The target was the YjeF N-terminal domain of the bifunctional NAD(P)H-hydrate repair enzyme Nnr from Thermosynechococcus vestitus.

Target sequence: MQAIEGAMFNGGLPIPALMEKVGQRLSHYLQAHFPTSQYPRVAVLAGPGHNGGDALVVARELWHRGYQVKLWQPFERLKPLTADHARYARFLGLPFVERVEALQEVDVIVDGLFGFGLERELTGELAHAIDEINTWPQPRVSIDVPSGLHSDTGAVLGTAIRADRTLCLGLWKRGLLVEEAQPWVGQGVLIPFDIPSVVIE

Starting minibinder, 75 residues: MSLKDFVLDLYVDVLNRKLVSKHREKADFLIRILRILLKIVNKNDGAGTNGEIDRVLRIIAEKVIAFFKELKALR

Computed backbone of the complex, before any changes:
Amino acid sequence: MQAIEGAMFNGGLPIPALMEKVGQRLSHYLQAHFPTSQYPRVAVLAGPGHNGGDALVVARELWHRGYQVKLWQPFERLKPLTADHARYARFLGLPFVERVEALQEVDVIVDGLFGFGLERELTGELAHAIDEINTWPQPRVSIDVPSGLHSDTGAVLGTAIRADRTLCLGLWKRGLLVEEAQPWVGQGVLIPFDIPSVVIE
Amino acid sequence: MSLKDFVLDLYVDVLNRKLVSKHREKADFLIRILRILLKIVNKNDGAGTNGEIDRVLRIIAEKVIAFFKELKALR
């Protein structure tokens, strides 16, 4: 997956352009399946990498469509593009909460903490927050991969979001199709972003 | 590599080839076969599954590989 995206970027596709495309498609899915009339309050968990950038685009787009959006991004160091989207979300006045407990009164939770490529176990305050979120009654929707799930093996790395739906980006990750991972993956849905065959073949 | 892992790897590869290939209909046939194989290998993932069942599943997997190679050769 990483090599495929790299080939698209080397072919001239700007990284920010792909993130906007992905974020729009995620936002459209969420609006269609979690309409504001039934799910007006959305929590978005934003990681420090590009999965967090996708989540921040989703947060912005849902906010523009009248959702009440709250963000949790407990990371001091962000990738540059993700930092730009976080800055823009703050400029627009989207609230960033300090503690996940401030998110208990939402209607749906969007998990954008980590996508493919997570290799280390989640520990500490982050793991405790994930464990708490997993006890809540709201639907949880993961961007790309349930945060904490290994994208190749489907193994739980310390802890993972127990997603009701996983919106897999571009191509299926092997870990989402492992039988033992299904309790965390929930309903897997492919969100394409038009990977050309020339990049694959 | 276990038969389960082999079938899963092939299934993932065919699924993803369908997403980017212009030959989507041929991939649908392989996907249907691989779903059946994956269900069987997942159900039989235990100490009691050997010999005849494993041999049959390997033969079917080899035929699927041959079809996949043919699919990959098409543009």

All structures and effects on binding were computational predictions, not measurements.

The first mutant, E25->K + V64->I, ranked about the same as the starting design, which remained the reference. Binder positions 25, in helix 2, and 64, in helix 3, made no consistent contact with the target before or after substitution, which probably explains why even a charge reversal was tolerated.

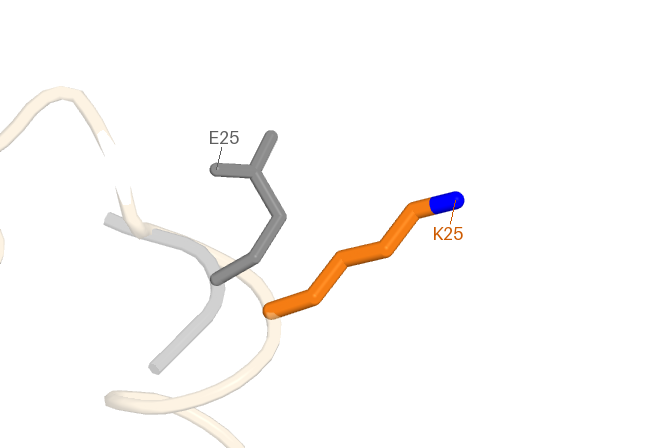
E25->K, with the old side chain in gray and the new in orange; target residues, blue in other close-ups, are too distant to be drawn. Throughout, dashed lines are the polar contacts of just the one model drawn; the text goes by what most predictions agree on, which may be fewer bonds.

With V14->I + G46->K + G51->E, the modelled interaction was essentially unchanged. The new lysine in binder helix 2 formed a salt bridge with target E179, while positions 14 and 51 stayed out of the interface. The added ion pair brought no net benefit, and the substitutions were not kept.

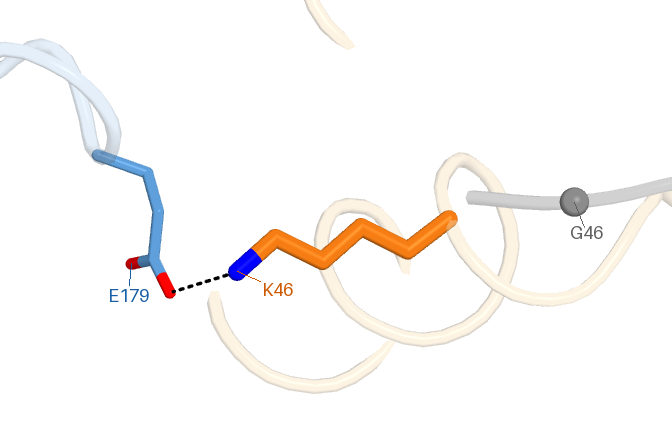
G46->K beside target E179.

The mutant D9->W + V20->M + N42->T ranked far worse. In the reference, binder D9 formed a salt bridge with target R174, V20 rested against target S197 and I200, and N42 hydrogen-bonded to target E179. The mutant could not be placed reliably on the target. Exchanging a carboxylate for a bulky indole beside the arginine was a plausible cause, although the other substitutions may have contributed.

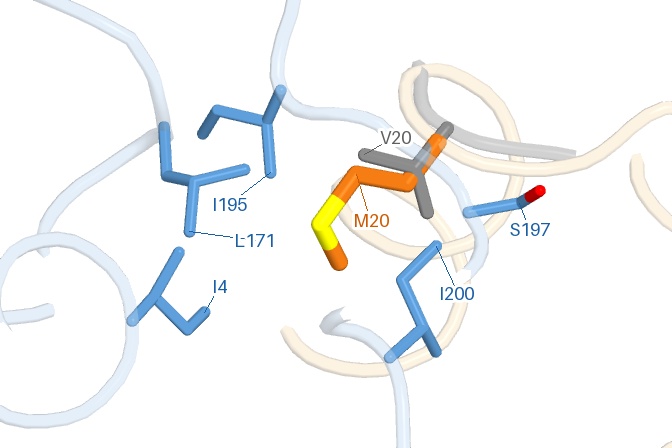
V20->M among target I4, L171, I195, S197 and I200.

Y11->M + L19->V weakened the modelled interaction. Within binder helix 1, Y11 had lain against target L177, a contact that methionine did not maintain, although V12 now reached that leucine. Valine at position 19 still touched target L171 and L190. Either the missing aromatic ring or the shorter side chain at 19 could have left these nonpolar residues less well covered.

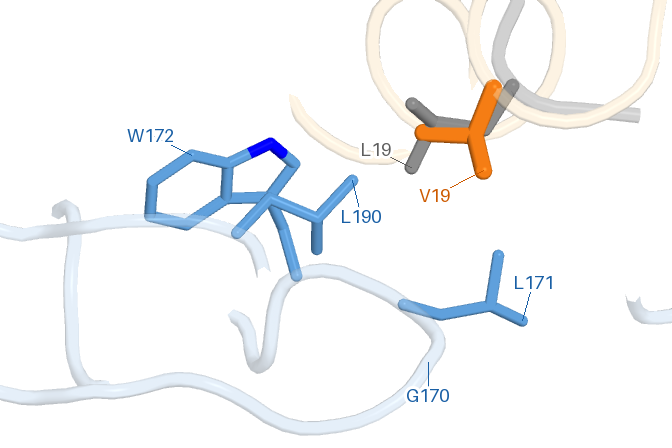
L19->V with target G170, L171, W172 and L190.

The modelled interaction became far weaker with D9->Y + N16->L + R17->H, and no dependable binding mode emerged. Binder N16 had fitted against target L171 and W172 and hydrogen-bonded to the W172 backbone, which a leucine side chain cannot do. Tyrosine also removed the charge that paired position 9 with target R174. These losses seemed likelier causes than replacement of binder R17, which had only grazed target I200 and E201.

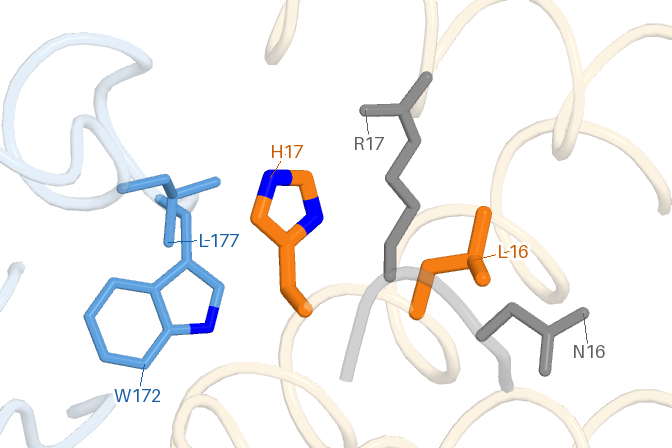
R17->H and N16->L with target W172 and L177, the old binder superimposed on the new pose.

R17->L + V20->R ranked better and became the reference. Leucine gave up the marginal contacts of position 17, while arginine at 20 lay against target I200, where valine had touched both S197 and I200. Binder V12 also gained contact with target L177. The aliphatic stem of arginine can cover a nonpolar residue while its charge stays solvated, but these small shifts did not establish which substitution helped.

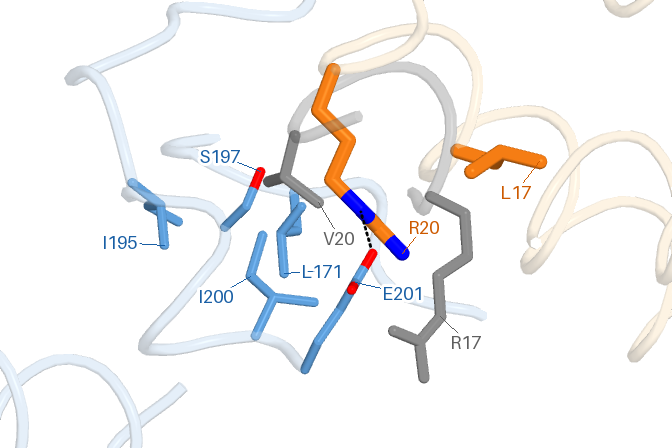
V20->R and R17->L near target L171, I195, S197, I200 and E201.

Against this reference, V12->W + N16->F ranked far worse. Binder V12 had sat against target R174 and L177, and N16, a helical turn away, had bonded to the backbone of target W172. The mutant had no reliable placement, suggesting that the large aromatic rings did not fit, that the hydrogen bond was needed, or both.

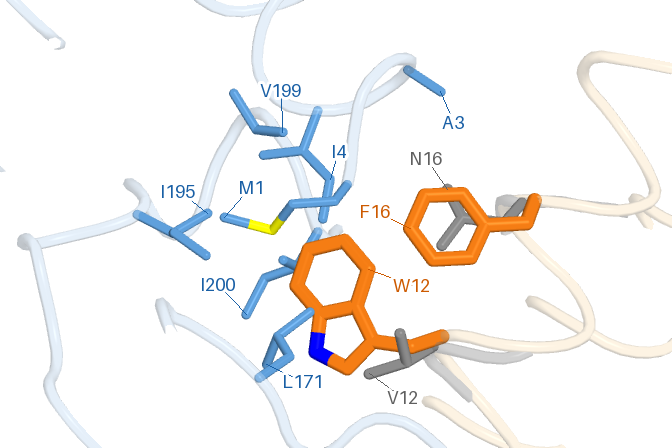
V12->W and N16->F with target residues including M1, I4, L171 and I200, the old binder superimposed on the new pose.

The combination L8->I + R20->N + N42->S made the modelled interaction far weaker. Binder L8 had nestled among target R174, L177 and V178, whereas isoleucine reached only R174. Asparagine at 20 merely brushed target S197 and I200, although serine at 42 hydrogen-bonded to target E179. Binder V12 shifted from target R174 to W172, and L19 lost target L171, suggesting that helix 1 was less well seated.

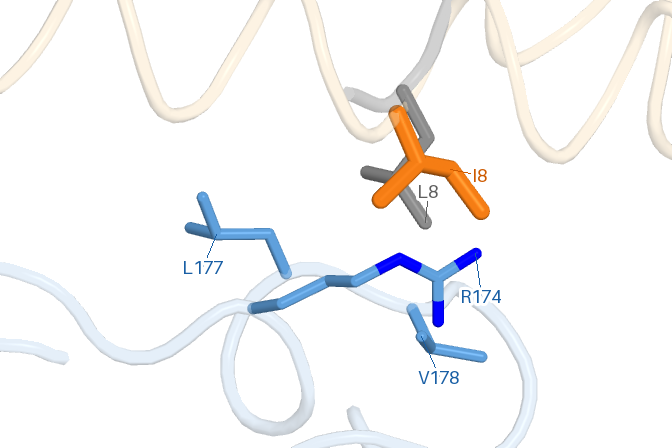
L8->I with target R174, L177 and V178.

L8->I + R20->Q + E52->D ranked worse. Isoleucine again lost target L177 and V178, and binder V12 again moved from target R174 to W172. Glutamine at 20 hydrogen-bonded to the backbone of target I195, while position 52 stayed outside the interface. The recurring pattern suggested that a β-branched side chain suited position 8 less well than leucine, though that substitution was not tested alone.

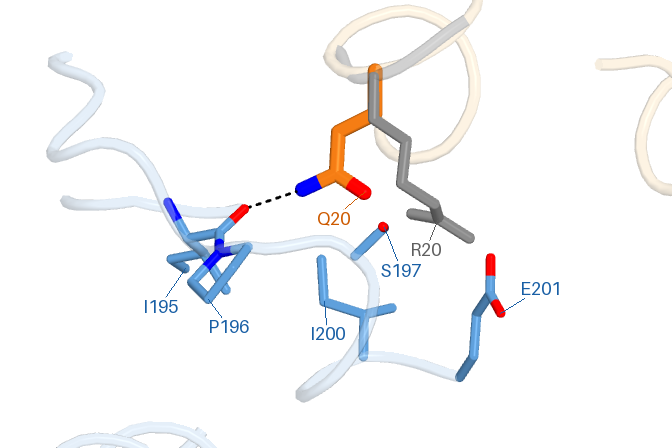
R20->Q beside target I195, P196, S197, I200 and E201.

For D5->Q + N16->L, the modelled interaction was far weaker, and the binder's placement was uncertain. The substitutions removed the charge that paired binder D5 with target R174 and the amide that bonded to the backbone of target W172. Each mutant lacking N16 had lost a reliable binding mode, pointing to that hydrogen bond, although each also altered another interface residue.

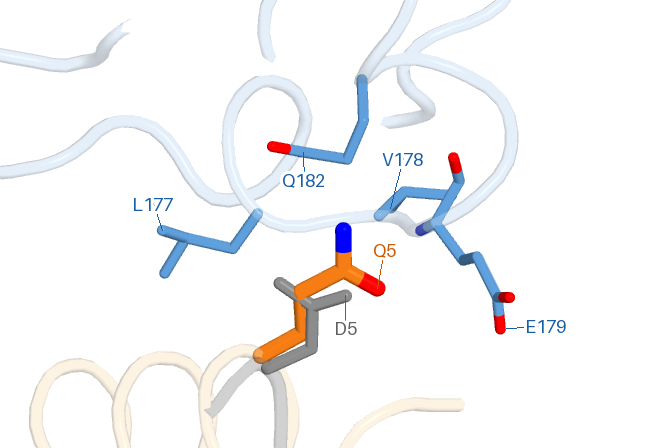
D5->Q with target L177, V178, E179 and Q182, the old binder superimposed on the new pose.

L17->H + R75->D strengthened the modelled interaction, and both substitutions were carried into a new reference. Neither position 17 in helix 1 nor position 75 at the binder's C-terminus contacted the target consistently, before or after, and binder V12 lost its contact with target L177. The contacts did not explain the gain.

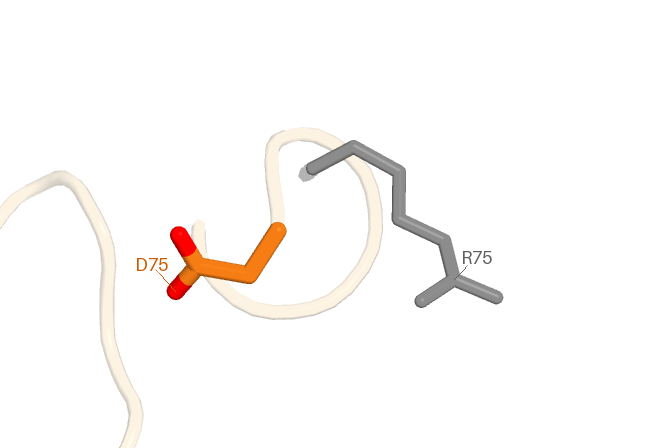
R75->D, with no target residue near enough to be drawn.

The mutant R20->V + F67->E ranked level with the reference and was not retained. Binder R20 now lay against target S197 and I200, of which valine kept only S197, and position 67 remained away from the target. Binder H17 gained a hydrogen bond to target E201, while L8 lost target V178. Arginine at 20 therefore appeared dispensable in this background.

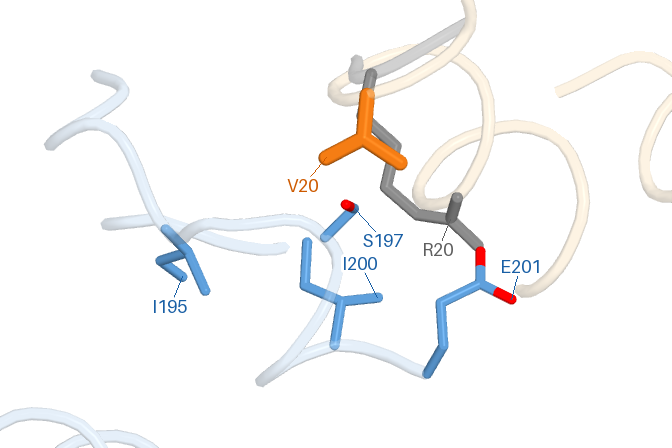
R20->V near target I195, S197, I200 and E201.

L8->E + L15->N ranked far worse and yielded no trustworthy arrangement of the complex. Binder L8 had covered target R174, L177 and V178, and L15 had covered target W172 and L177. Charged and polar side chains are costly to bury against such a largely nonpolar surface, which probably accounted for the result.

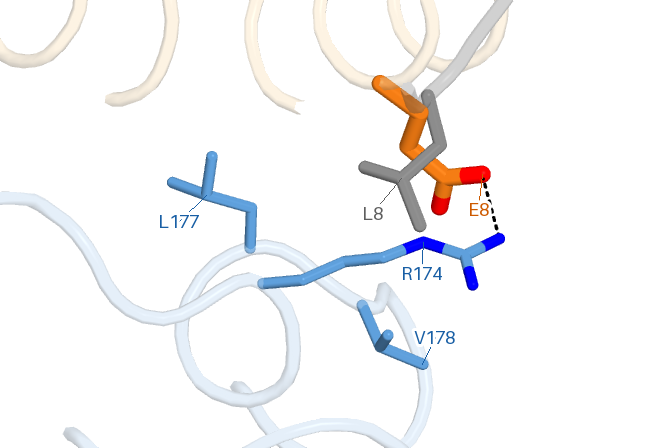
L8->E with target R174, L177 and V178.

The pairing L8->E + L19->D also gave a far weaker modelled interaction. Here glutamate formed a salt bridge with target R174 and touched V178, but it lost L177 and sat near the like charge of target E180. Aspartate at 19 lost target L171 and scarcely reached L190. The new ion pair apparently could not compensate for the hydrophobic packing of the leucines.

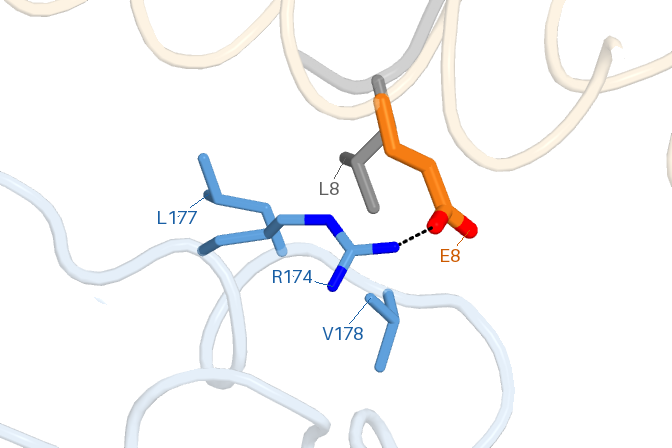
L8->E shown against target R174, L177 and V178.

R20->V + G46->K left the ranking about where it was, and the reference stood. Valine again touched target S197 without I200, and lysine formed a salt bridge with target E179. Binder H17 and N42 gained hydrogen bonds to target E201 and E179, respectively, while L8 lost target V178. Extra polar contacts again brought no net advantage.

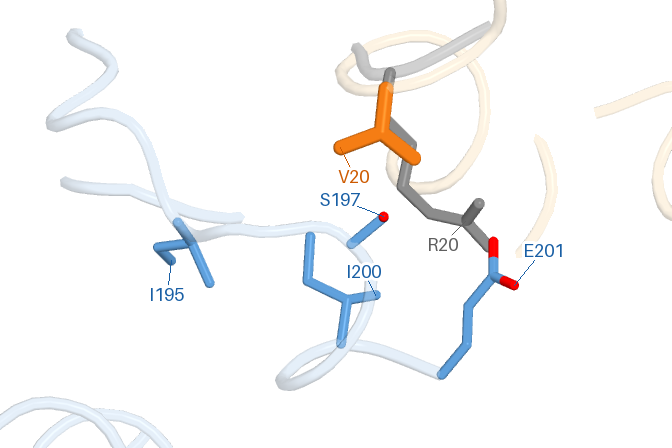
R20->V with target I195, S197, I200 and E201.

With L19->Q + R20->I + A47->G, the modelled interaction hardly changed, and the reference was kept. Glutamine lost target L171 but still lay against L190 and hydrogen-bonded to the backbone of target G170. Isoleucine met target S197 and E201, position 47 made no lasting contact, and binder H17, N42 and L8 shifted as in the preceding mutant. Position 19 thus seemed to accept a neutral polar residue long enough to preserve some packing.

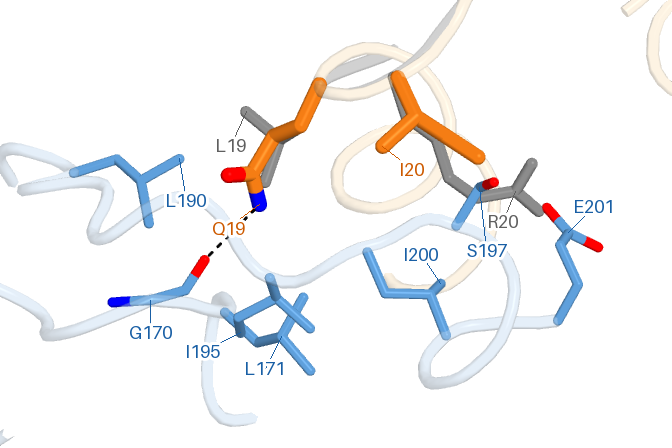
L19->Q and R20->I among target residues including G170, L171, L190, S197 and E201.

L8->I + R20->I + F29->Q probably ranked worse. Both isoleucines kept the target partners of the residues they replaced, and position 29 lay outside the interface. However, binder V12 exchanged target R174 for W172 and L177, and L19 lost target L171. V12 had left that arginine in every mutant with isoleucine at 8, so branching there may have disturbed helix 1 even when local contacts survived.

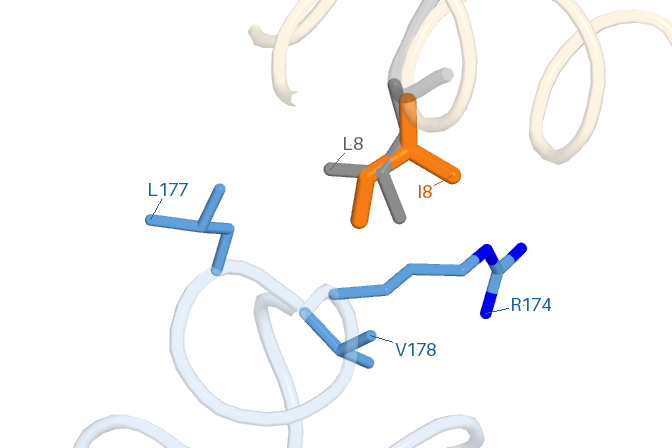
L8->I beside target R174, L177 and V178.

The mutant L38->N + G46->K + L57->V ranked slightly better and was adopted as the reference. In binder helix 2, N38 and K46 came into marginal contact with target L177 and E179, respectively, while position 57 stayed clear of the target and Y11 lost target L177. These contacts offered little explanation, and lysine at 46 had brought no gain in earlier combinations.

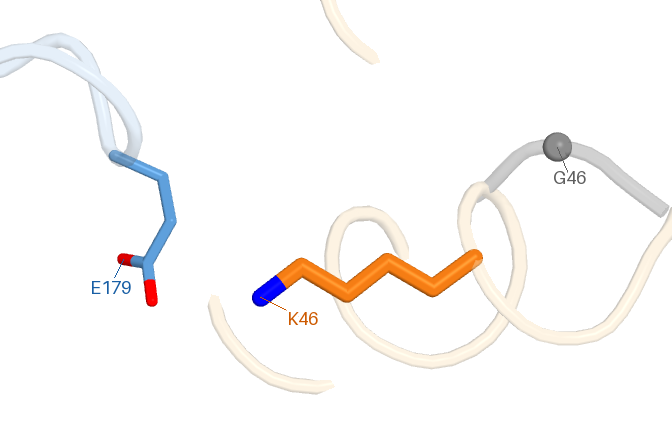
G46->K and target E179, the old binder superimposed on the new pose.

L19->N + R20->Q made the modelled interaction weaker. Asparagine hydrogen-bonded to the backbone of target G170, as glutamine at 19 had done, but it gave up both L171 and L190. Glutamine at 20 stayed against target I200 and added a hydrogen bond to S197. Lost packing at position 19 was therefore the likelier cause, although glutamine at 20 had also appeared in an earlier mutant that ranked worse.

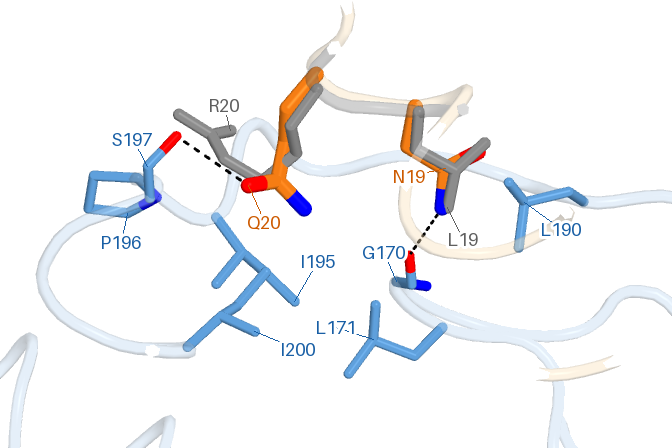
R20->Q and L19->N among target residues including G170, L171, L190, S197 and I200.

The best design overall was thus the reference established by L38->N + G46->K + L57->V. It differed from the start by R17->H + V20->R + L38->N + G46->K + L57->V + R75->D, ranked far better than the start, and had a confidently predicted interface.

Final sequence: MSLKDFVLDLYVDVLNHKLRSKHREKADFLIRILRILNKIVNKNDKAGTNGEIDRVVRIIAEKVIAFFKELKALD

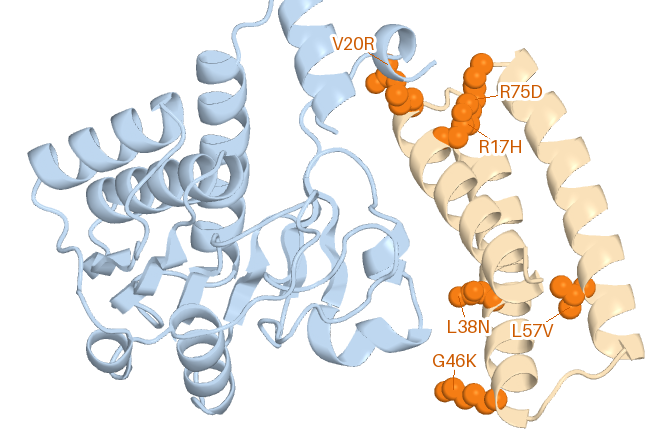
The final complex, with the target in pale blue, the binder in pale orange and side chains that differ from the start as orange spheres.

Taken together, the predictions favored a binder whose first helix carried the interface. Its D5 and D9 supplied carboxylates to target R174, and K4 paired with target E180. Leucines were favored at 8, against target R174, L177 and V178, at 15, against target W172 and L177, and at 19, against target L171 and L190, where glutamine was also tolerated. Between them, the preferred designs kept a compact valine at 12 and an asparagine at 16 bonded to the backbone of target W172. Position 20, near target S197 and I200, accepted arginine, valine or isoleucine. From helix 2, binder N42 rested on target E179, where an added salt bridge gave no clear benefit.

Although substitutions were always assessed in combination, the predictions argued against removing the acids at binder positions 5 and 9, placing an aromatic ring at 12, or making 16 hydrophobic. They likewise disfavored β-branched or acidic residues at 8 and short polar residues at 15 or 19, and new polar contacts generally did not make up for the loss of the leucines' packing.